Side-chain swaps in a minibinder against the putative ribonuclease VapC

The target is the putative ribonuclease VapC from Acidobacteriota.

Target sequence: MSSLPSGRLLFDTGIYIRFSRGDGYEWLSEDASVFQRTILTAVVAAELYAGAGDYREKRALDRLCRAHLSLGYLVSPPATSWIEAGILLRRASGTFGHLDFAHHFRDVLIALEAVREEATLVTENTRDFERWRALLASANKTLRLVDASRAS

Starting binder sequence: SKRLLKMAKLLKKAIKDFQKEEDDIIASGDNSAENQAEIKTLEDRMGYLGDVREYLIEKAAELAQ

Modelled complex:
Amino acid sequence: MSSLPSGRLLFDTGIYIRFSRGDGYEWLSEDASVFQRTILTAVVAAELYAGAGDYREKRALDRLCRAHLSLGYLVSPPATSWIEAGILLRRASGTFGHLDFAHHFRDVLIALEAVREEATLVTENTRDFERWRALLASANKTLRLVDASRAS
Amino acid sequence: SKRLLKMAKLLKKAIKDFQKEEDDIIASGDNSAENQAEIKTLEDRMGYLGDVREYLIEKAAELAQ
Repeated sequence: MSSLPSGRLLFDTGIYIRFSRGDGYEWLSEDASVFQRTILTAVVAAELYAGAGDYREKRALDRLCRAHLSLGYLVSPPATSWIEAGILLRRASGTFGHLDFAHHFRDVLIALEAVREEATLVTENTRDFERWRALLASANKTLRLVDASRAS
Repeated sequence: SKRLLKMAKLLKKAIKDFQKEEDDIIASGDNSAENQAEIKTLEDRMGYLGDVREYLIEKAAELAQ
């Protein structure tokens, strides 16, 4: 049996999408108090708004963002994180072969946000984030990951 | 349909639990800025969960046709 770790959490975009459409993550309905310790990064929020299909979804996202903003839990990458993301992408290209930087900026920024906020990243895409965890570890930065499919 | 309605019921309970947290803060009589911010946060979370719940109920009704 797996459960979410204690402390701050950061949910990847897919978790919010599937939860809000009833397509998974029922355990959030069983223990919605976990939202009280969840960080929302602007990187994830931007993706959620870009994918909103109608006004109802946008209204729900507005409420989600306001809930996080009120406690200072709505965060965004500072300039130094953007610079570090470029450095990590260059290092990844040297280690893992050529990468499409524009395609991977999202993942790297999310990983850096989780590190900076000392939050555990909860995601369905652990394979790609394990790559970033490895590179961050060589720089003495710890990315904590939970596979969302195994949580609950 | 049945799964969506089960989730909607769980969300109703979660909203009730957040409402109890808000009620407890109000009953404390402590009107600090921190508590007022917490109340606002709880209200926005209940609103978010309420909007999700409404979607699930509407989707369940569509599937039942």

All structures and effects are computed rather than measured, with each outcome drawn from a comparison of predicted interfaces.

The first mutant changes binder Asp51 to Gln and Glu58 to Tyr, both in helix 2. Asp51 forms salt bridges with target Arg59 and Arg63, and Glu58 with target Arg56. Predicted affinity falls steeply, and the starting design remains the parent sequence, the best so far and the basis for the next mutant. The mutant cannot be placed reliably on the target, so its contacts are unknown, but removing both acids beside an arginine cluster may be costly.

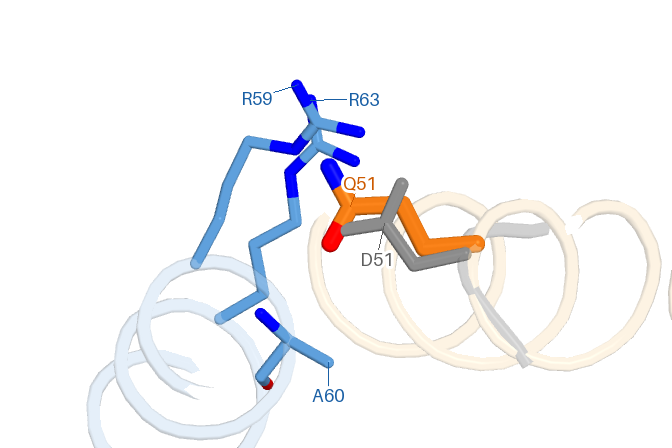
Binder Asp51 to Gln, overlaid on the parent pose near target Arg59, Ala60 and Arg63, with the old side chain gray, the new one orange and target residues blue. Throughout, dashed lines are the polar contacts of just the one model drawn; the text follows the consensus of the predictions, so the two can differ.

Binder Glu38 to Lys is paired with Arg45 to Met. Glu38 grazes target Leu71, while Arg45 rests against target Gln36. This mutant scores far above the parent sequence, and both swaps are carried forward. Lys38 hydrogen-bonds to target Gln36, and Met45 settles against target Phe35 and Ala67. A flexible nonpolar side chain probably suits that patch better than a charged one, although the two contributions cannot be separated.

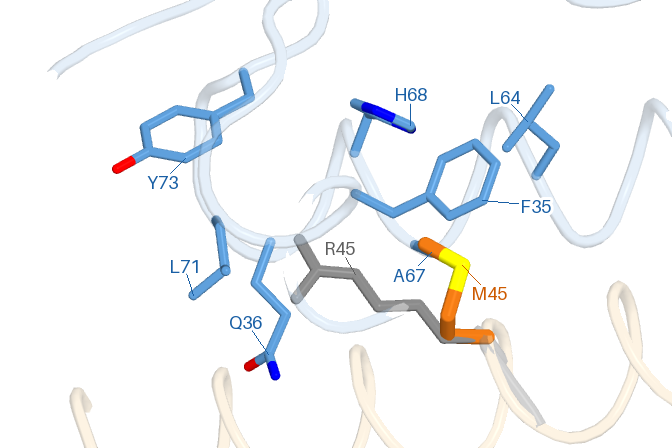
Binder Arg45 to Met, with target Phe35, Gln36, Ala67 and their neighbors.

In helix 1, Leu10 to Ile accompanies Glu21 to Asp. Leu10 lies against target Ser29 and Glu30, and Glu21 hydrogen-bonds to target Gln36. The pair is predicted to be harmful and is dropped. Ile10 keeps the same partners, but neither Asp21 nor binder Lys38 bonds to Gln36. Both new residues favor helices less than the old ones, which may matter more than the lost bonds.

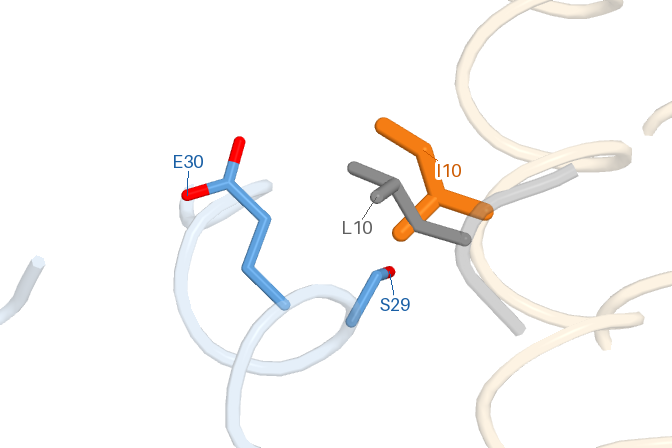
Binder Leu10 to Ile, beside target Ser29 and Glu30.

The next swaps are binder Leu10 to Pro and Leu11 to Glu. Both leucines touch target Ser29, with Leu10 also reaching Glu30 and Leu11 reaching Phe19. Predicted affinity falls sharply, so neither swap is kept. The new residues contact only Ser29. Proline probably strains the helix, and glutamate is a poor substitute for leucine against an aromatic ring.

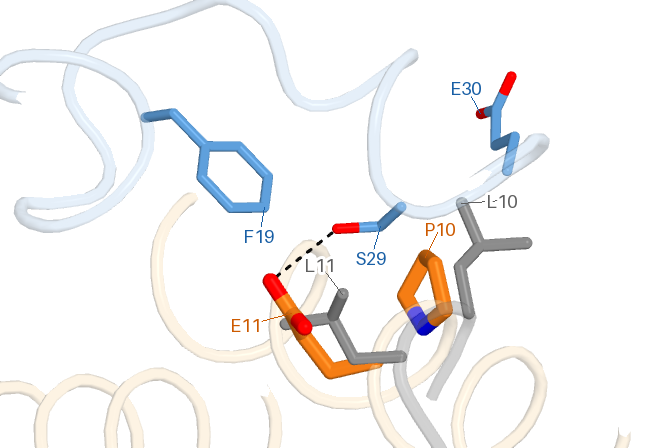
Binder Leu10 to Pro and Leu11 to Glu, with target Phe19, Ser29 and Glu30.

Binder Asp44 to Tyr and Asp51 to Ala replace acids that pair with target arginines, the former with Arg66 and the latter with Arg59 and Arg63. The combination is predicted to be harmless, without displacing the parent sequence. Tyr44 lies against target Arg66 and Ala67, and Ala51 against target Ala60. The lost salt bridges appear dispensable, though a new one between binder Lys6 and target Glu26 may compensate.

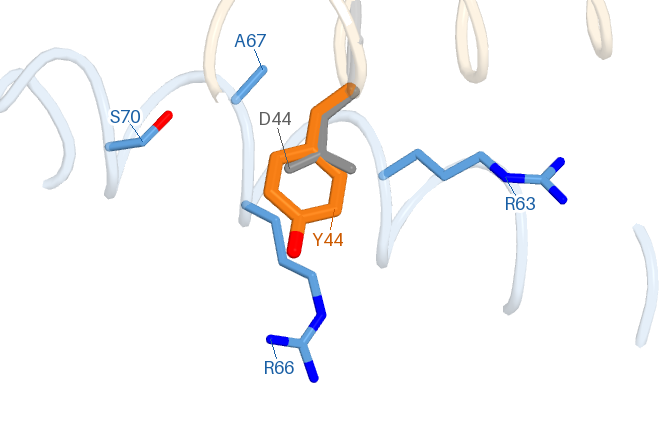
Binder Asp44 to Tyr, near target Arg66 and Ala67.

Another mutant combines Asp44 to Trp with Gly47 to Glu. Binder Asp44 pairs with target Arg66, whereas Gly47 hardly reaches target Arg63. It scores about level with the parent sequence, which stays. Trp44 spreads across target Arg63, Arg66 and Ala67, and Glu47 forms a salt bridge with Arg63, perhaps offsetting the one given up.

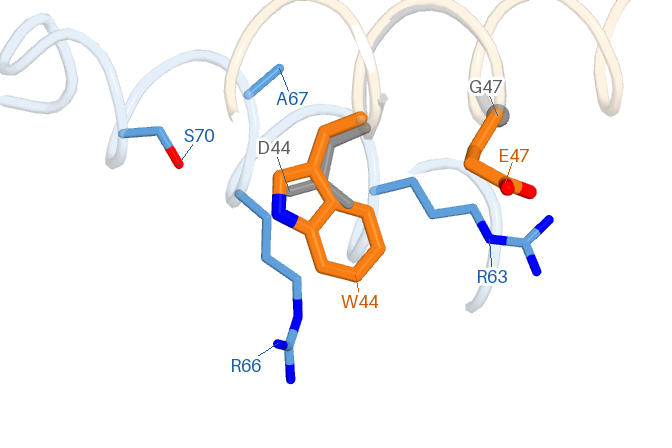
Binder Asp44 to Trp and Gly47 to Glu, with target Arg63, Arg66 and Ala67.

Binder Thr41 to Ile comes with Asp44 to Leu. Thr41 touches target Leu71 and hydrogen-bonds to the backbone of target Ala67, next to the Asp44 salt bridge. Predicted affinity falls, and the mutant is set aside. Ile41 meets target Ser70 and Leu71 without that hydrogen bond, and Leu44 rests on target Arg66 and Ala67. Since position 44 accepts other uncharged residues, losing the threonine hydroxyl is the likelier cause.

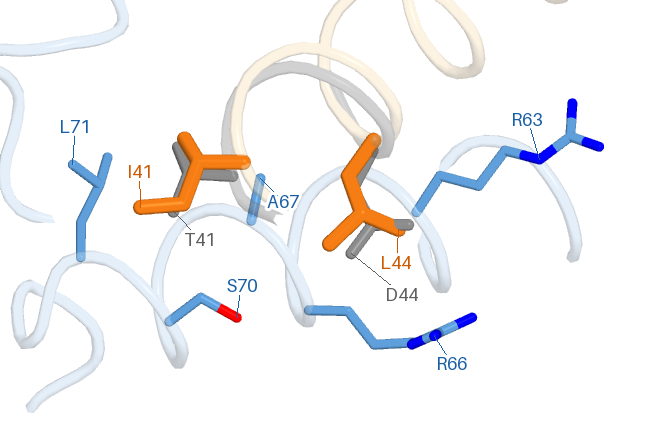
Binder Thr41 to Ile and Asp44 to Leu, with target Arg66, Ala67, Ser70 and Leu71.

Next come binder Glu21 to Asn and Tyr48 to Phe. Glu21 bonds to target Gln36, and Tyr48 sits among target Phe19, Phe35, Ala60 and Leu64. Predicted affinity is essentially unchanged, and the parent sequence stands. Phe48 keeps those nonpolar contacts, suggesting that the ring matters more than the hydroxyl. The bonds from binder positions 21 and 38 to Gln36 disappear at little apparent cost.

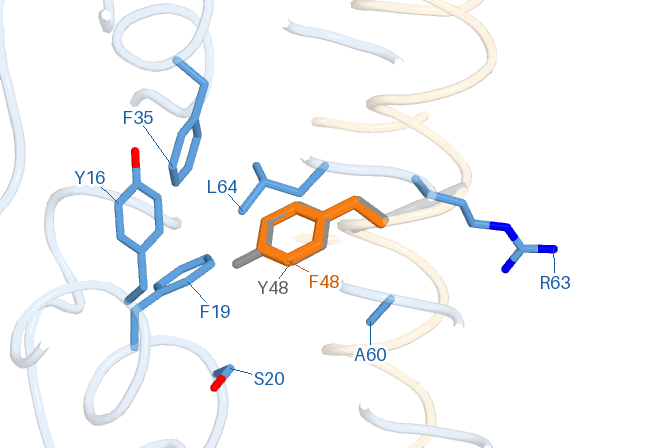
Binder Tyr48 to Phe, among target Phe19, Phe35, Ala60 and Leu64.

Binder Asp51 to Ile is combined with Val52 to Gln. Asp51 pairs with target Arg59 and Arg63, and Val52 touches target Phe19 and Ser20. The swaps are predicted to be harmless but are not adopted. Ile51 lies against target Arg56, Arg59 and Ala60, while Gln52 retains only Ser20. Packing along the arginine side chains may stand in for charge pairing.

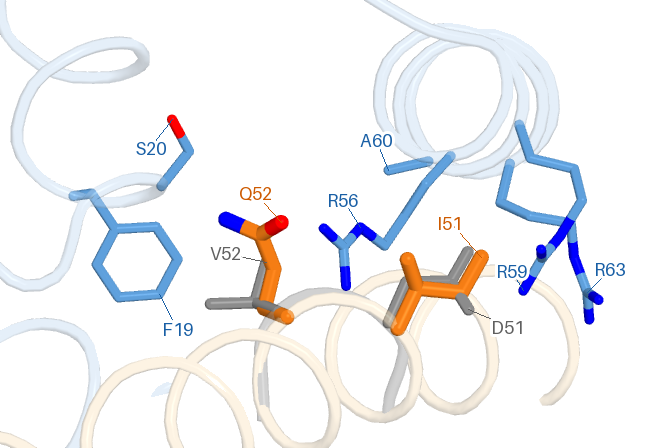
Binder Asp51 to Ile and Val52 to Gln, with target Phe19, Ser20, Arg56, Arg59, Ala60 and Arg63.

The following mutant carries Leu10 to Asn and Tyr55 to Thr. Binder Leu10 contacts target Ser29 and Glu30, and Tyr55 leans on target Arg21. Predicted affinity rises, making this the new parent sequence. Asn10 hydrogen-bonds to Ser29 and Thr55 to target Arg56, while binder Lys6 gains a salt bridge with target Glu26. Small polar residues plausibly suit these polar surroundings, though either swap could account for the gain.

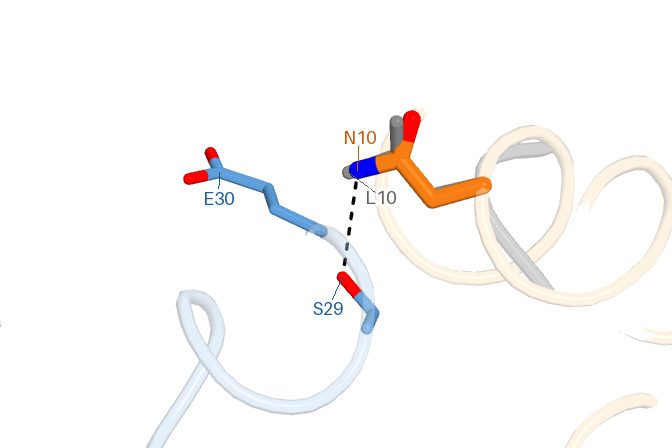
Binder Leu10 to Asn, beside target Ser29 and Glu30.

Binder Tyr48 to Arg and Asp51 to Trp alter the ring that sits among target Phe19, Phe35, Ala60 and Leu64 and the acid that pairs with target Arg59 and Arg63. The mutant scores far below the parent sequence and is discarded. No dependable binding mode emerges. Placing a charge in a nonpolar pocket is a likely cause, and the bulky tryptophan may add crowding.

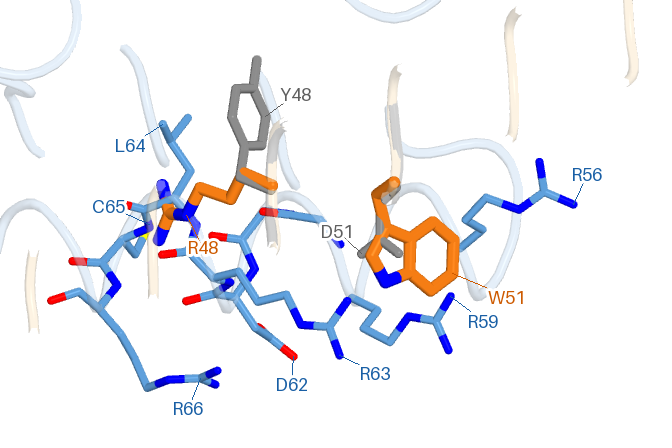
Binder Tyr48 to Arg and Asp51 to Trp, overlaid on the parent pose near target Arg59, Ala60, Arg63 and Leu64.

Binder Asn10 to Phe and Thr55 to Tyr replace the hydrogen-bond partners of target Ser29 and Arg56, respectively. The pair is predicted to be harmful and is not retained. Phe10 rests on target Ser29 and Glu30, and Tyr55 returns to target Arg21. Neither hydrogen bond survives, which supports a preference for a small polar residue at one or both positions.

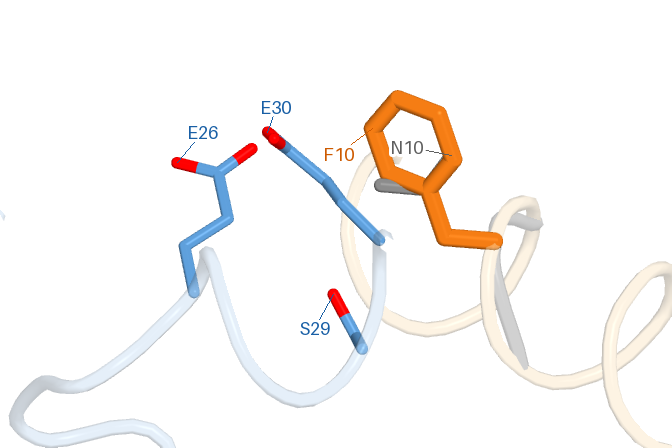
Binder Asn10 to Phe, with target Glu26, Ser29 and Glu30.

Near the binder's amino terminus, Lys6 to Arg joins Met7 to Val. Lys6 pairs with target Glu26, and Met7 spans target Phe19, Glu26 and Ser29. Predicted affinity holds steady, leaving the parent sequence in place. Arg6 finds no lasting partner, and Val7 reaches only Glu26. Binder Arg3 takes over the salt bridge, which may cushion the change.

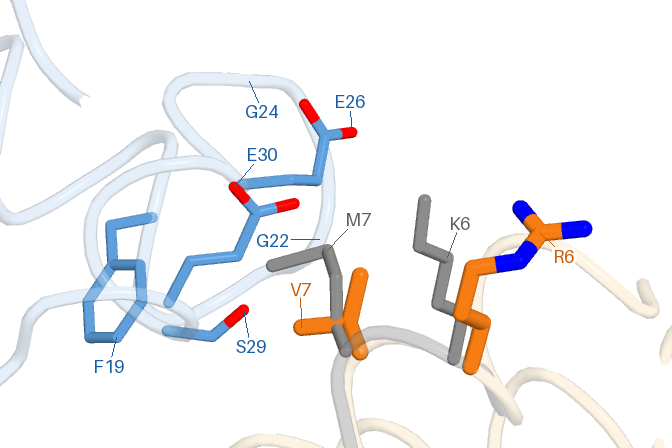
Binder Lys6 to Arg and Met7 to Val, with target Phe19, Glu26 and Ser29.

Binder Phe18 to Gln is tested with Asp44 to Glu. Phe18 covers target Ala32, Ser33 and Gln36, and Asp44 pairs with target Arg66. The result is predicted to be neutral and is not carried forward. Glu44 preserves the salt bridge, while Gln18 only brushes Ala32 and Gln36, so the ring at position 18 seems inessential.

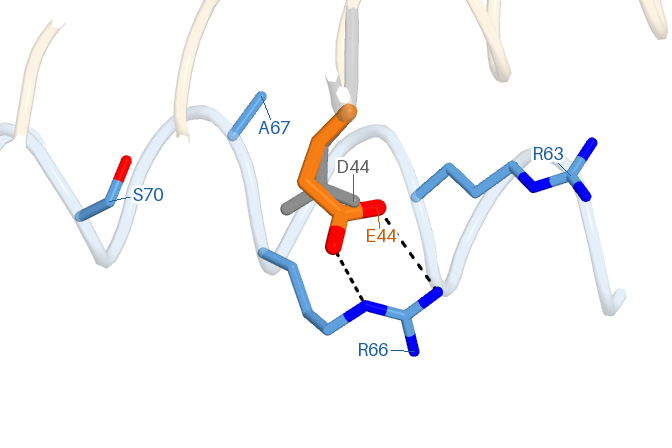
Binder Asp44 to Glu, near target Arg66 and Ala67.

Two charge reversals follow, binder Lys6 to Glu and Lys40 to Glu. Lys6 pairs with target Glu26, and Lys40 skims target Ser70. The mutant scores alongside the parent sequence, which is retained. Glu6 makes no stable contact, and Glu40 stays marginal. Binder Arg3 again pairs with Glu26, suggesting that either basic residue can fill this role.

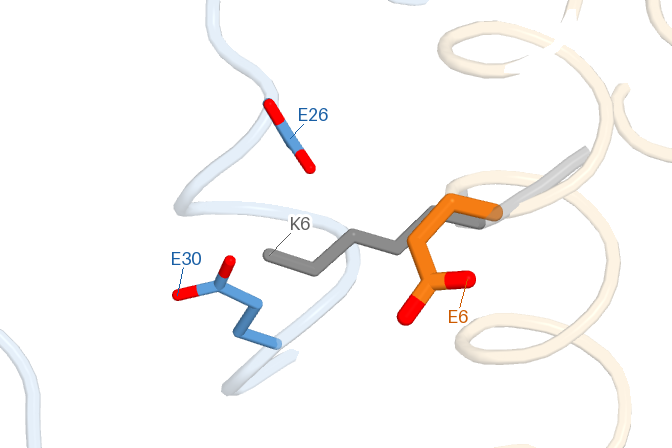
Binder Lys6 to Glu, with target Glu26 and Glu30.

In helix 2, Leu49 to Tyr is combined with Glu58 to Tyr. Leu49 nestles against target Phe19 and Phe35, and Glu58 pairs with target Arg56. Predicted affinity falls a long way, and both swaps are rejected. Tyr49 keeps the aromatic contacts and adds a hydrogen bond to the backbone of target Leu28, while Tyr58 has no steady partner. Extra bulk at position 49 may disturb the fit, but Glu58 to Tyr also appears in the first mutant, so its lost salt bridge is suspect too.

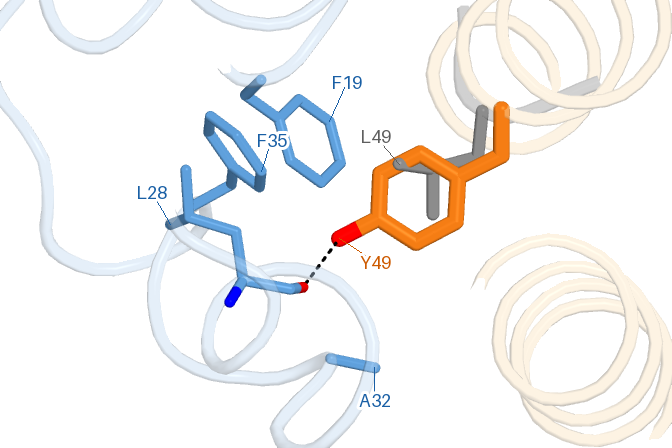
Binder Leu49 to Tyr, among target Phe19, Leu28, Ala32 and Phe35.

Binder Met7 to Gln accompanies Leu56 to Phe. Met7 touches target Phe19, Glu26 and Ser29, while Leu56 sits loosely beside target Phe19 through Gly22. The swaps are predicted to be harmless, and the parent sequence stays. Gln7 loses Phe19, but Phe56 now contacts both Phe19 and Gly22, possibly making up the difference.

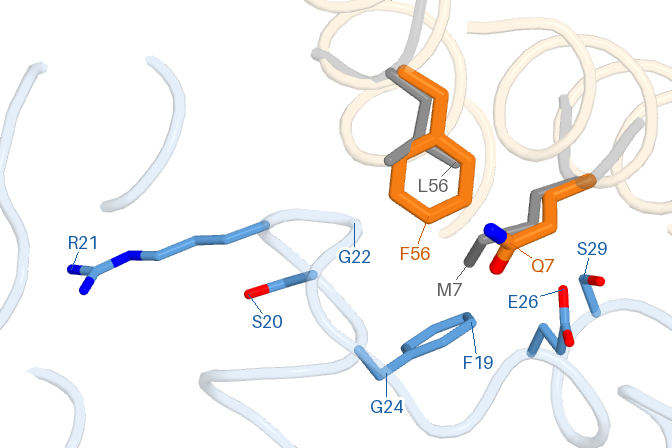
Binder Met7 to Gln and Leu56 to Phe, with target Phe19, Gly22, Glu26 and Ser29.

Binder Leu11 to Tyr is paired with Thr55 to Ile. Leu11 lies against target Phe19 and Ser29, and Thr55 hydrogen-bonds to target Arg56. The combination is predicted to be very harmful and is dropped. Tyr11 keeps its neighbors and bonds to the Phe19 backbone, but binder Met7 loses Phe19 and Ser29. Ile55 touches Arg56 without a hydrogen bond. The larger ring may unsettle helix 1, with the missing bond at position 55 perhaps adding to the cost.

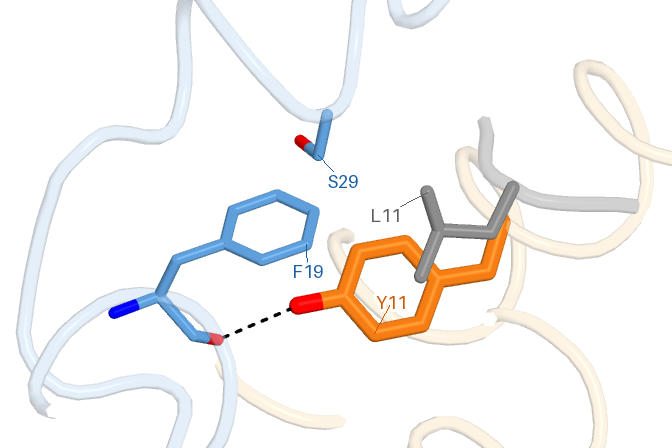
Binder Leu11 to Tyr, beside target Phe19 and Ser29.

Binder Leu42 to Met and Gly47 to Ile change residues in faint contact with target Gln36 and Arg63, respectively. The mutant scores below the parent sequence and is not kept. Met42 remains peripheral and Ile47 presses on Arg63, while binder Phe18, Lys38 and Tyr48 lose contacts with target Ser33, Gln36 and Phe35, respectively. Because glutamate is tolerated at position 47, isoleucine's branched, nonpolar shape may be at fault, though the contacts do not settle this.

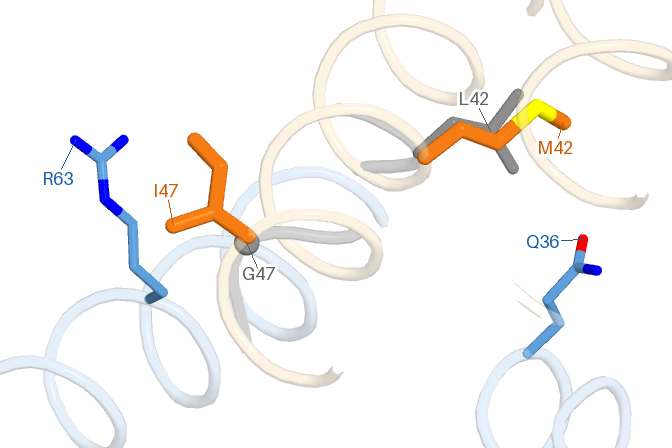
Binder Leu42 to Met and Gly47 to Ile, with target Gln36 and Arg63.

The best design overall carries Leu10 to Asn, Glu38 to Lys, Arg45 to Met and Tyr55 to Thr. Its interface is confidently modelled, and its predicted affinity is far above that of the starting design.

Final binder sequence: SKRLLKMAKNLKKAIKDFQKEEDDIIASGDNSAENQAKIKTLEDMMGYLGDVRETLIEKAAELAQ

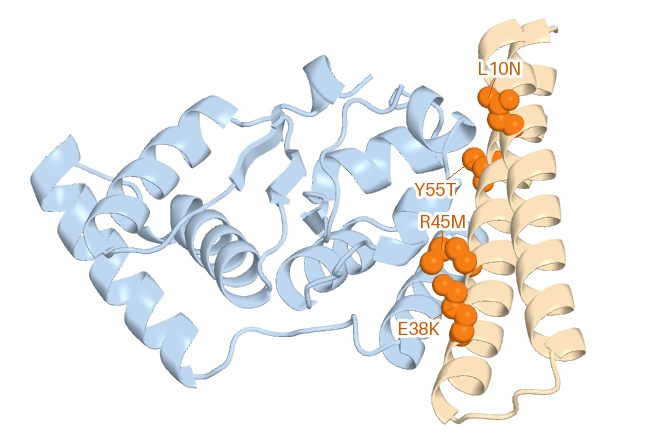
The final complex, with the target pale blue, the binder pale orange and the side chains that differ from the start as orange spheres.

The predictions favor a nonpolar core around target Phe19 and Phe35, built from binder Leu11, Met45, Leu49 and Tyr or Phe at position 48. Around it they favor hydrogen-bonding residues, with binder Asn10 facing target Ser29, Thr41 facing the Ala67 backbone and Thr55 facing Arg56. Binder Glu58 appears worth keeping opposite target Arg56. Binder Lys38 belongs to the most helpful pair, although its bond to target Gln36 seems expendable. Binder positions 6, 7, 18 and 44 are more permissive, and position 51 accepts Ala or Ile, so not every salt bridge is needed.

Because all swaps come in pairs, these assignments are inferences. With that caution, the predictions disfavor charge at binder positions 11 and 48, tyrosine at 11, 49 or 58, proline or a bulky nonpolar residue at 10, and isoleucine at 41, 47 or 55.